# Fitting a helix to a DUF123 protein

How do you cover a surface where greasy side chains sit among hydroxyls, amides and acids? Burying carbon is favorable, but burying a polar group without a partner has a cost. That is the problem posed by this site on a DUF123 domain-containing protein from the Asgard group.

The target: MKGVYALVIQIEQNLTSTIGALGEIGFRKGIWIYVGSAMGAGSTNLENRISRHFGDEKTVHWHIDYLLKTNAIPLRVVWAESDQTAECDLAEEMKKSPLFVAGPRGFGASDCSRGCGTHLFRFAGSDNLERSIQEILSNLGLTPVMTEKDNTVVRNLPN

The starting design, a 64-residue helical minibinder: QRILSPLELKQMGLQLRFQPSMIRIARKKVGTKGPKGRAVRRAARNHRRAMRQYRRYLRLAAAQ

In silico complex, binder last:
């Protein structure tokens, strides 16, 4: 399946990590959101990309892999099937929202031709994180779905 | 059980299309042993239960 996603990540204590060519980056304690897409087939499809983020993958391919090798905890993903890339559209909408604070410049945005600045955000709100992401995806004309890390719970999706 | 909206049914159907691929990928990576292997087997059982529940929701929606 092809699509776009927002990976919800918990950072329990302030941390610093080397993020490839971006160098040493500090990450404040809180809830972080990584925006990505998977427009390939087979190993580069949506299911494989998301499973890789939740797994114990040792090989580093993307900026997010450096962060996920720390004590950062991927919790869940809000995703949507899409035949067209919407990664930059989602990142731009998150940048515009007062609920999200832009993360480190250049994070996950090396292939972005729109100059999005970053595809990593920190949640600055108090509640309704997943609903806010779902509303953004719905406003982009997509059908949002939420998937928990371990897939042990099938949830009725919100309105 | 209540009748799900067309949107809720679409979202549930997409979730259930997605889960088998994640379960297969997880099984390939962690195998069948230990706590991670048990978690994958539990996810597979939960998926089969959810498929039965989804088919029930589809029947309820067809009955209006």
């Amino acid at each position: 399946m092809k699509g776009v996603y927002a990976l919800v990540i918990q950072i329990e204590q302030n941390l610093t990590s080397t993020i490839g060519a971006l160098g040493e980056i500090g990450f404040r304690k809180g809830i972080w959101i990584y925006v990505g897409s998977a427009m390939g087939a087979g190993s580069t499809n949506l299911e494989n990309r998301i499973s890789r983020h939740f797994g114990d993958e040792k090989t580093v391919h993307w900026h997010i892999d450096y962060l996920l090798k720390t004590n950062a905890i991927p919790l869940r993903v809000v995703w949507a099937e899409s035949d067209q890339t919407a990664e930059c559209d989602l990142a731009e909408e998150m940048k515009k929202s007062p609920l999200f604070v832009a993360g480190p410049r250049g994070f996950g945005a090396s292939d972005c031709s729109r100059g999005c600045g970053t595809h990593l955000f920190r949640f600055a709100g108090s509640d309704n994180l997943e609903r806010s992401i779902q509303e953004i995806l719905s406003n982009l004309g997509l059908t949002p779905v939420m998937t928990e890390k371990d897939n042990t719970v099938v949830r009725n999706l919100p309105n | 059980q209540r009748i799900l909206s067309p949107l809720e049914l679409k979202q549930m159907g997409l979730q259930l299309r997605f889960q088998p691929s994640m379960i297969r990928i997880a099984r390939k990576k962690v195998g069948t042993k230990g706590p991670k292997g048990r978690a994958v087997r539990r996810a597979a059982r939960n998926h089969r239960r959810a498929m039965r529940q989804y088919r029930r929701y589809l029947r309820l929606a067809a009955a209006q």

All structures and binding changes here come from computation, not experiment. Each trial edits the binder's best version so far, called the baseline.

## Trial 1: L7F, L14I, R42K

In the binder's first helix, L7 grazes the target's T143, and L14 rests on its W79, T143 and V145. R42, in the second helix, has no lasting contact. The variant is predicted to bind more tightly than the start, and becomes the baseline.

F7 now lies against target T143, while I14 keeps leucine's partners. The larger ring may help, but no edit is isolated.

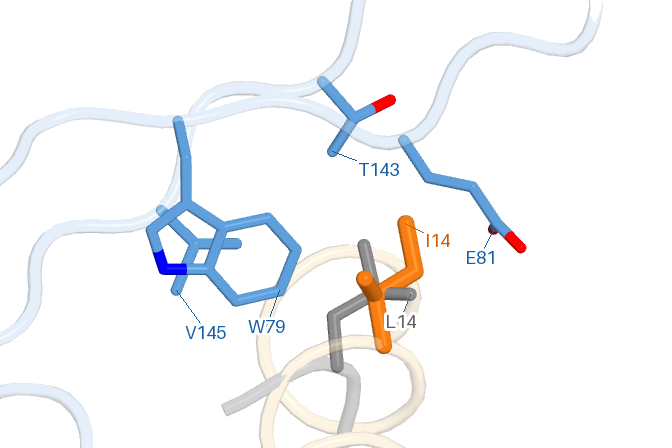
L14I (old side chain gray, new orange) beside target W79, E81, T143 and V145 (blue). The close-ups each come from a single predicted structure, whose polar contacts are dashed; the discussion ignores those that don't recur across predictions.

## Trial 2: I14L, P20A, Y57H

I14 touches the target's W79, T143 and V145, Y57 brushes its N159, and P20 has no partner. Introduced into the baseline, these edits produce a predicted gain in binding, and all carry forward.

The restored leucine also reaches target E81. Neither A20 nor H57 holds a contact, though removing proline could steady the first helix.

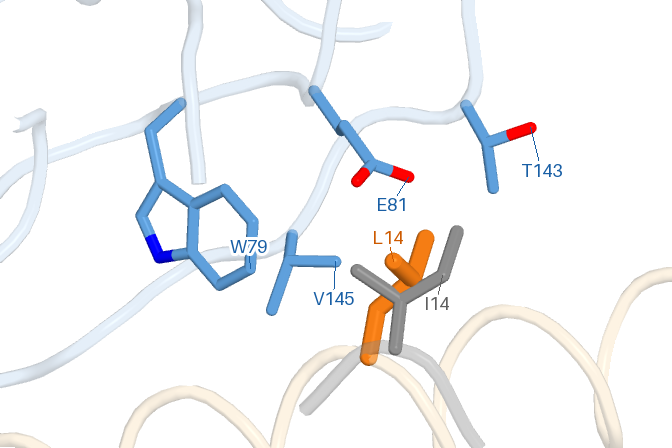
I14L beside target W79, E81, T143 and V145.

## Trial 3: Q15L, F18S, I23L

Q15 meets the target's V145 and hydrogen-bonds to T147. F18 sits among its E47, I50, W79 and T147, and I23 skims V153. With these edits in place, modelled binding is far worse.

No reliable bound arrangement emerges. Stripping the ring from such a well-surrounded position is the likeliest cause.

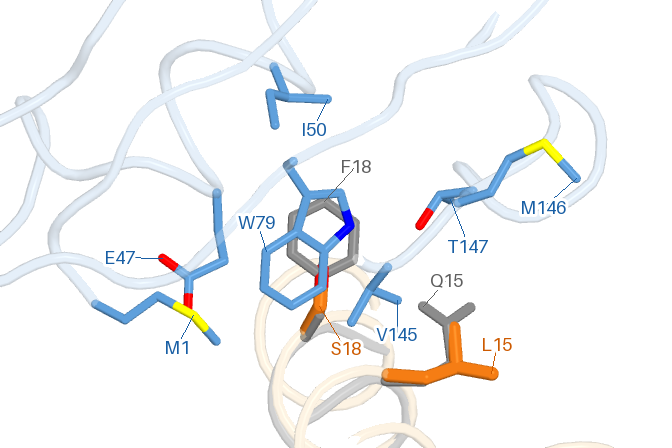
F18S and Q15L overlaid on the baseline pose, near target I50, W79, V145 and T147.

## Trial 4: Q15Y, R17A, A26S

Q15 hydrogen-bonds to the target's T147, R17 forms a salt bridge with its E81, and A26 touches V153. As far as predicted binding goes, the set is about neutral, so the baseline stays.

Y15 hydrogen-bonds to target N151 instead, S26 keeps its contact, and the salt bridge disappears. That bridge may be dispensable, or its loss offset.

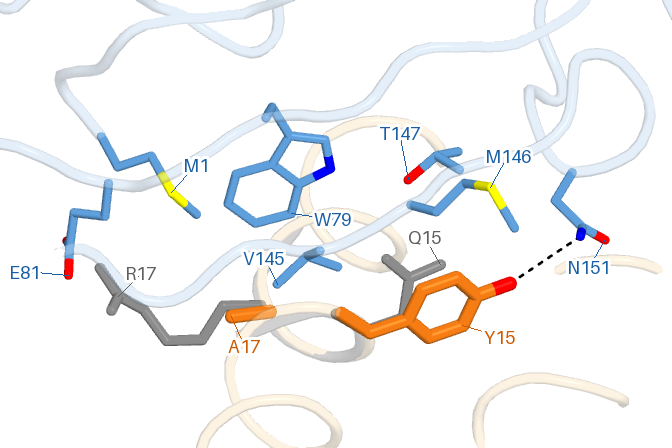
Q15Y and R17A near target E81, V145, T147 and N151.

## Trial 5: I3L

I3 lies in a binder loop, without a steady target partner. If the binder undergoes I3L, the complex is expected to form about as readily, and the edit is not kept.

Leucine also stays clear of the target, which probably explains the indifference.

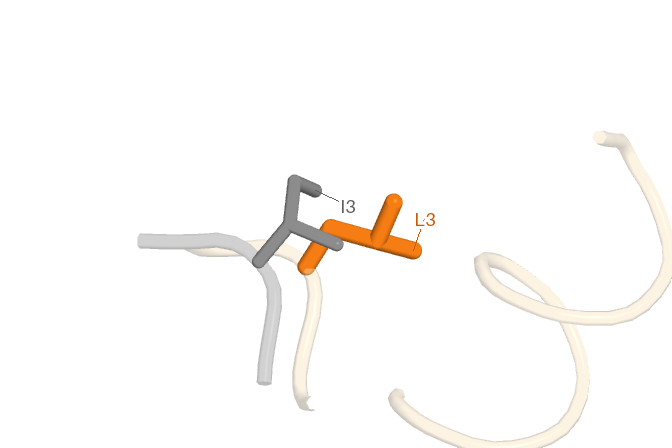
I3L, with no target residue close enough to draw.

## Trial 6: L14R, Q15A, H57R

L14 spans the target's W79, E81, T143 and V145, Q15 engages its V145 and T147, and H57 has no partner. In the presence of these edits, computed binding appears essentially unaffected. The baseline stands.

R14 gives up target V145 but keeps the rest and forms a salt bridge with E81. A15 touches target V154, and R57 brushes N159. Arginine's carbon stem may stand in for leucine while its tip pairs with the acid.

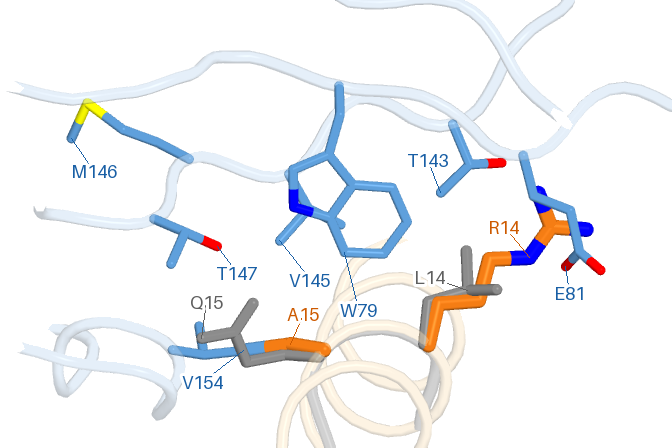
L14R and Q15A near target W79, E81, V145 and V154.

## Trial 7: Q11M, Q15N, F18Y

Q11 hydrogen-bonds to the backbone of target P144, Q15 to target T147, and F18 nestles by the target's I50 and W79. The variant is predicted to bind far less tightly than the baseline.

Its placement is too uncertain to read contacts. Tyrosine's hydroxyl may not fit, but methionine also cannot replace glutamine's hydrogen bond.

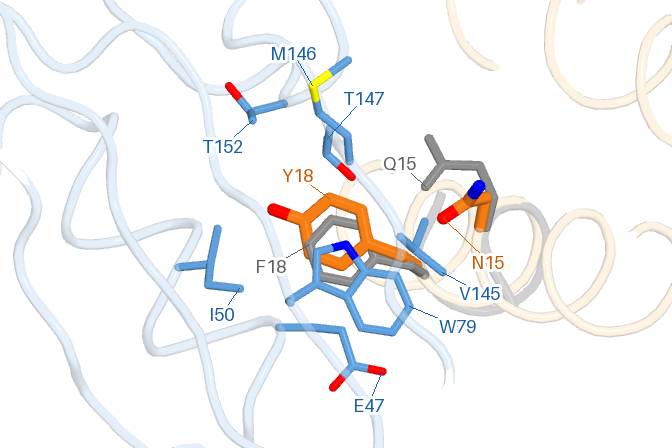
F18Y and Q15N overlaid on the baseline pose, near target I50, W79, V145 and T147.

## Trial 8: K10Y, Q11I, I25L

K10 and Q11 hydrogen-bond to the target's T143 and P144 backbone, respectively. I25 lies across its E47, N48 and S51. Together, the edits produce a large loss in predicted binding.

Y10 and I11 still touch the target, but both hydrogen bonds vanish. L25 keeps only target N48, and the binder's L14 slips off W79 and E81. Added hydrophobic bulk seems a poor substitute for fit.

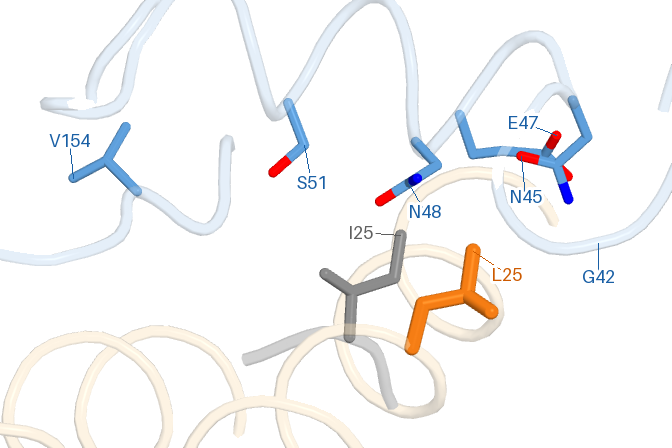
I25L near target E47, N48 and S51.

## Trial 9: L14I

L14 contacts the target's W79, E81, T143 and V145. With isoleucine in its place, modelled binding is worse.

I14 misses target E81, and the binder's K10 loses its hydrogen bond. Branching next to the backbone probably fits less well here. This suggests that trial 1 improved despite L14I, and that reversing it helped trial 2.

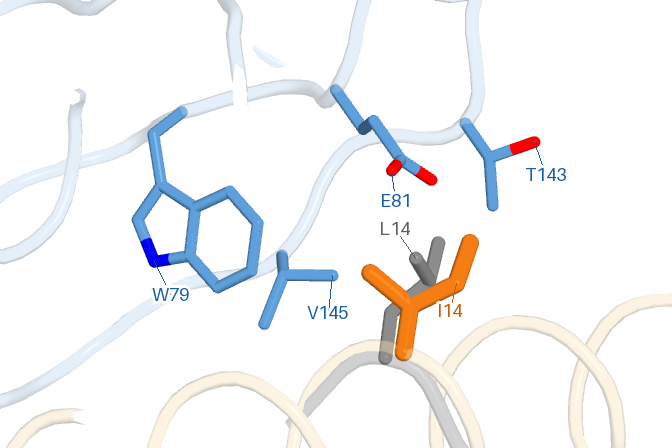
L14I beside target W79, E81, T143 and V145.

## Trial 10: F7H, I23E, A43L

F7 covers the target's T143 and P144, while I23 grazes its V153 and A43, in the second helix, rests on it. For predicted binding, this combination is detrimental.

The binder shifts: H7 only brushes target T143, E23 makes no lasting contact, and L43 meets N151 instead. Lost nonpolar cover or crowding by leucine could be responsible.

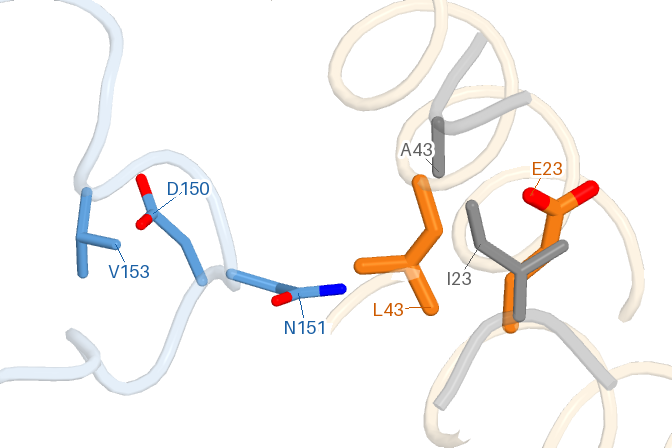
A43L and I23E near target D150, N151 and V153.

## Trial 11: F18I, I25K, K36F

F18 and I25 both touch the target's helix at E47, with F18 also reaching W79. K36 skims the target's tail, L157 to N159. With these edits, the complex is expected to form far less readily.

No dependable docking results. Isoleucine may not fill the ring's space, and lysine puts a charge where carbon packed.

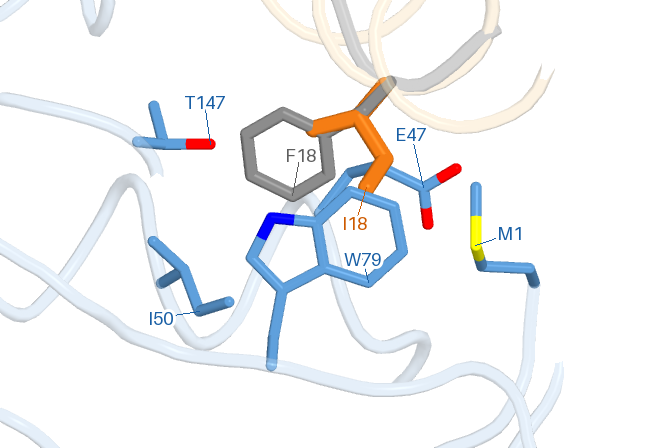
F18I overlaid on the baseline pose, near target E47, I50, W79 and T147.

## Trial 12: F7Y, R17Y, P35L

F7 lies on the target's T143 and P144, R17 touches its M1 and pairs with E81, and P35 grazes P158. In the presence of these edits, predicted binding appears about unchanged, and none is kept.

Y7 retains target T143 and hydrogen-bonds to S138, Y17 retains M1, and L35 has no partner. Again the salt bridge looks expendable.

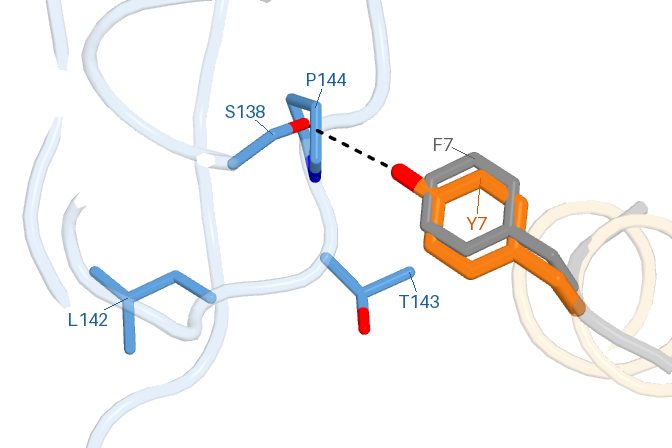
F7Y near target S138, T143 and P144.

## Trial 13: L14S, S21K, K36L

L14 sits against the target's W79 and V145, S21 hydrogen-bonds to its E47, and K36 brushes its tail. The variant is predicted to bind much less tightly than the baseline.

The binder moves, S14 hardly reaches the target, and L36 loses touch. K21 gains a salt bridge with target E47, apparently too little to repay the lost packing.

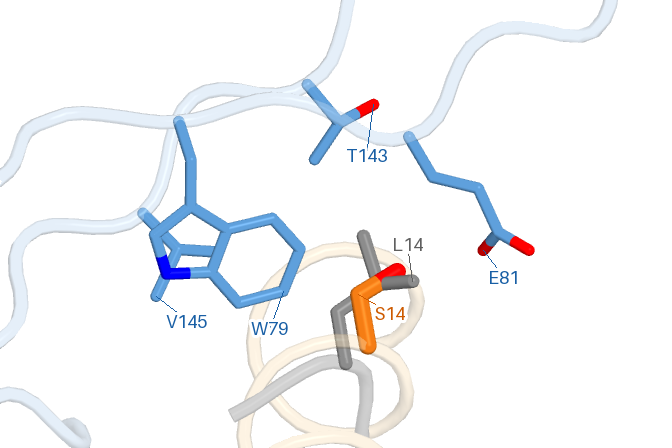
L14S beside target W79, E81, T143 and V145.

## Trial 14: K10L, F18S, A26S

K10 hydrogen-bonds to the target's T143, F18 lies between its I50 and W79, and A26 touches V153. Introduced into the baseline, the edits produce a steep predicted loss in binding.

The binder finds no convincing position. A26S was tolerated in trial 4, whereas F18S also featured in trial 3, so suspicion falls on the missing ring.

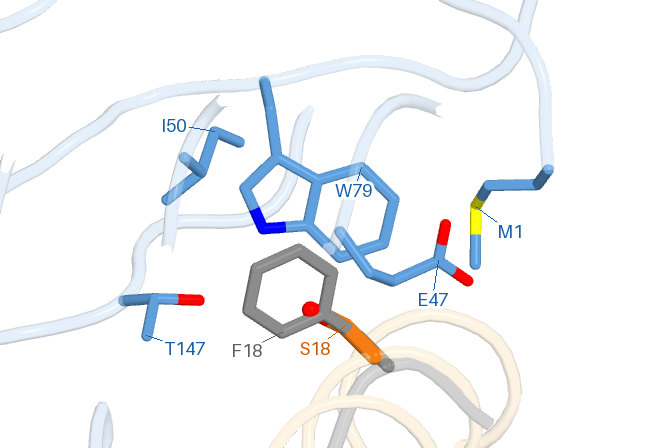
F18S overlaid on the baseline pose, near target E47, I50, W79 and T147.

## Trial 15: F7D, F18R, A26G

F7 covers the target's T143 and P144, F18 its I50 and W79, and A26 its V153. With these edits in place, computed binding is far worse.

Again the bound arrangement is uncertain. Charges replace both rings, likely making burial costly, and glycine may loosen the helix.

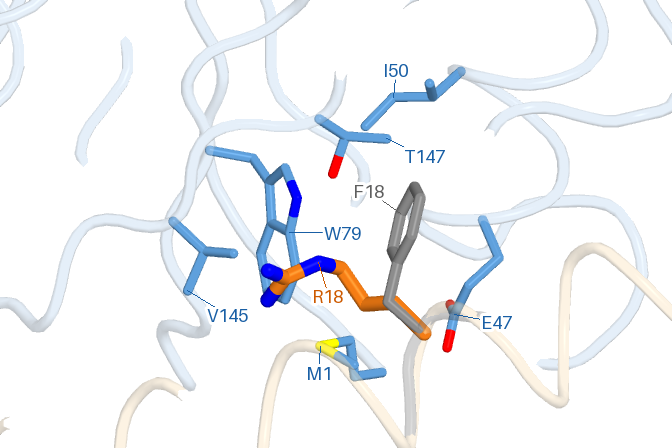
F18R overlaid on the baseline pose, near target E47, I50 and W79.

## Trial 16: L16M

L16, in the first helix, has no steady target contact. As far as predicted binding goes, L16M is beneficial, and it joins the baseline.

M16 has no partner either. Elsewhere, the binder's F18, K29 and A39 pick up target M1, L157 and N156, respectively. The effect seems indirect, and the contacts do not reveal its origin.

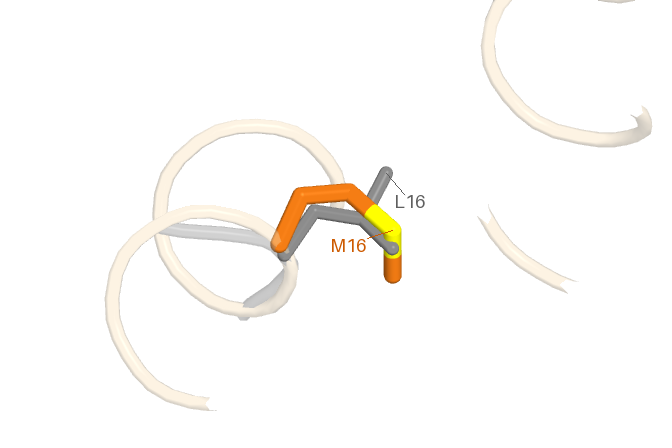
L16M, with no target residue close enough to draw.

## Trial 17: I25Y

I25 lies across the target's E47, N48 and S51. If the binder undergoes I25Y, the complex is predicted to form far less readily.

The binder shifts, Y25 keeps only target N48, and the binder's A26 and K29 lose V153 and L157. Leucine kept only N48 too, suggesting that isoleucine's shape matters as well as its size.

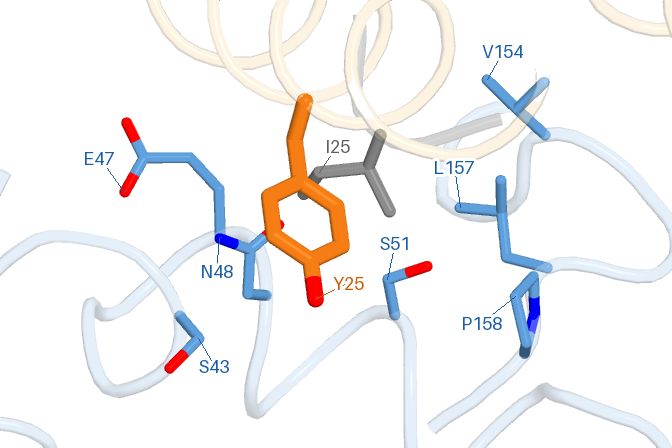
I25Y near target E47, N48, S51 and L157.

## Trial 18: L14M

L14 touches the target's W79, E81, T143 and V145. In the presence of L14M, modelled binding appears diminished.

Like isoleucine, methionine misses target E81, which leucine and arginine both reach. Hydrophobicity alone seems insufficient.

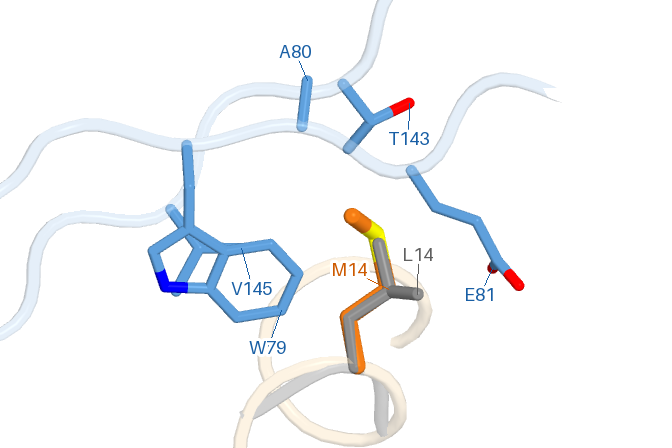
L14M beside target W79, E81, T143 and V145.

## What this target wants

The best design comes from trial 16 and carries L7F, L16M, P20A, R42K and Y57H. It is predicted to bind far better than the start, with a confidently modelled interface.

Its sequence: QRILSPFELKQMGLQMRFQASMIRIARKKVGTKGPKGRAVRKAARNHRRAMRQYRRHLRLAAAQ

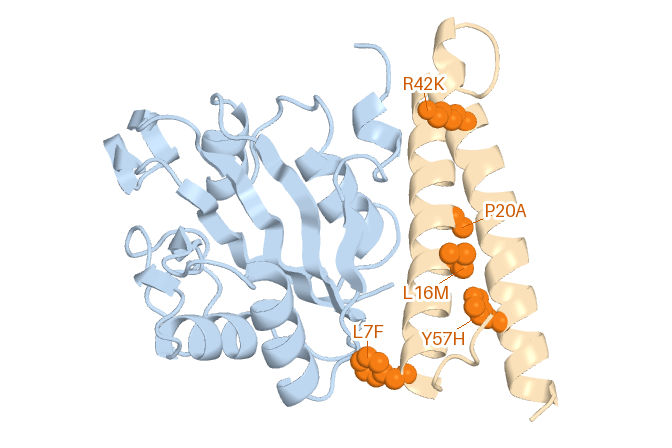
The final complex, with the target pale blue, the binder pale orange and side chains changed from the start as orange spheres.

The predictions favor a first helix built around the binder's L14, F18 and I25. Position 14 prefers leucine against the target's W79, E81 and V145, though arginine may substitute. Position 18 appears to need phenylalanine by the target's I50 and W79: every variant replacing it fares far worse, although each includes other edits. Position 25 favors isoleucine against the target's E47, N48 and S51.

Around that core, the models support phenylalanine or tyrosine at binder position 7, glutamine at 11 to bond with the target's backbone, and perhaps small residues at 26 and 43 beside target V153. Binder positions 15 and 17 look more forgiving.

The predictions argue against shrinking position 14, enlarging position 25, trading core packing for a salt bridge, or treating hydrophobic side chains as interchangeable.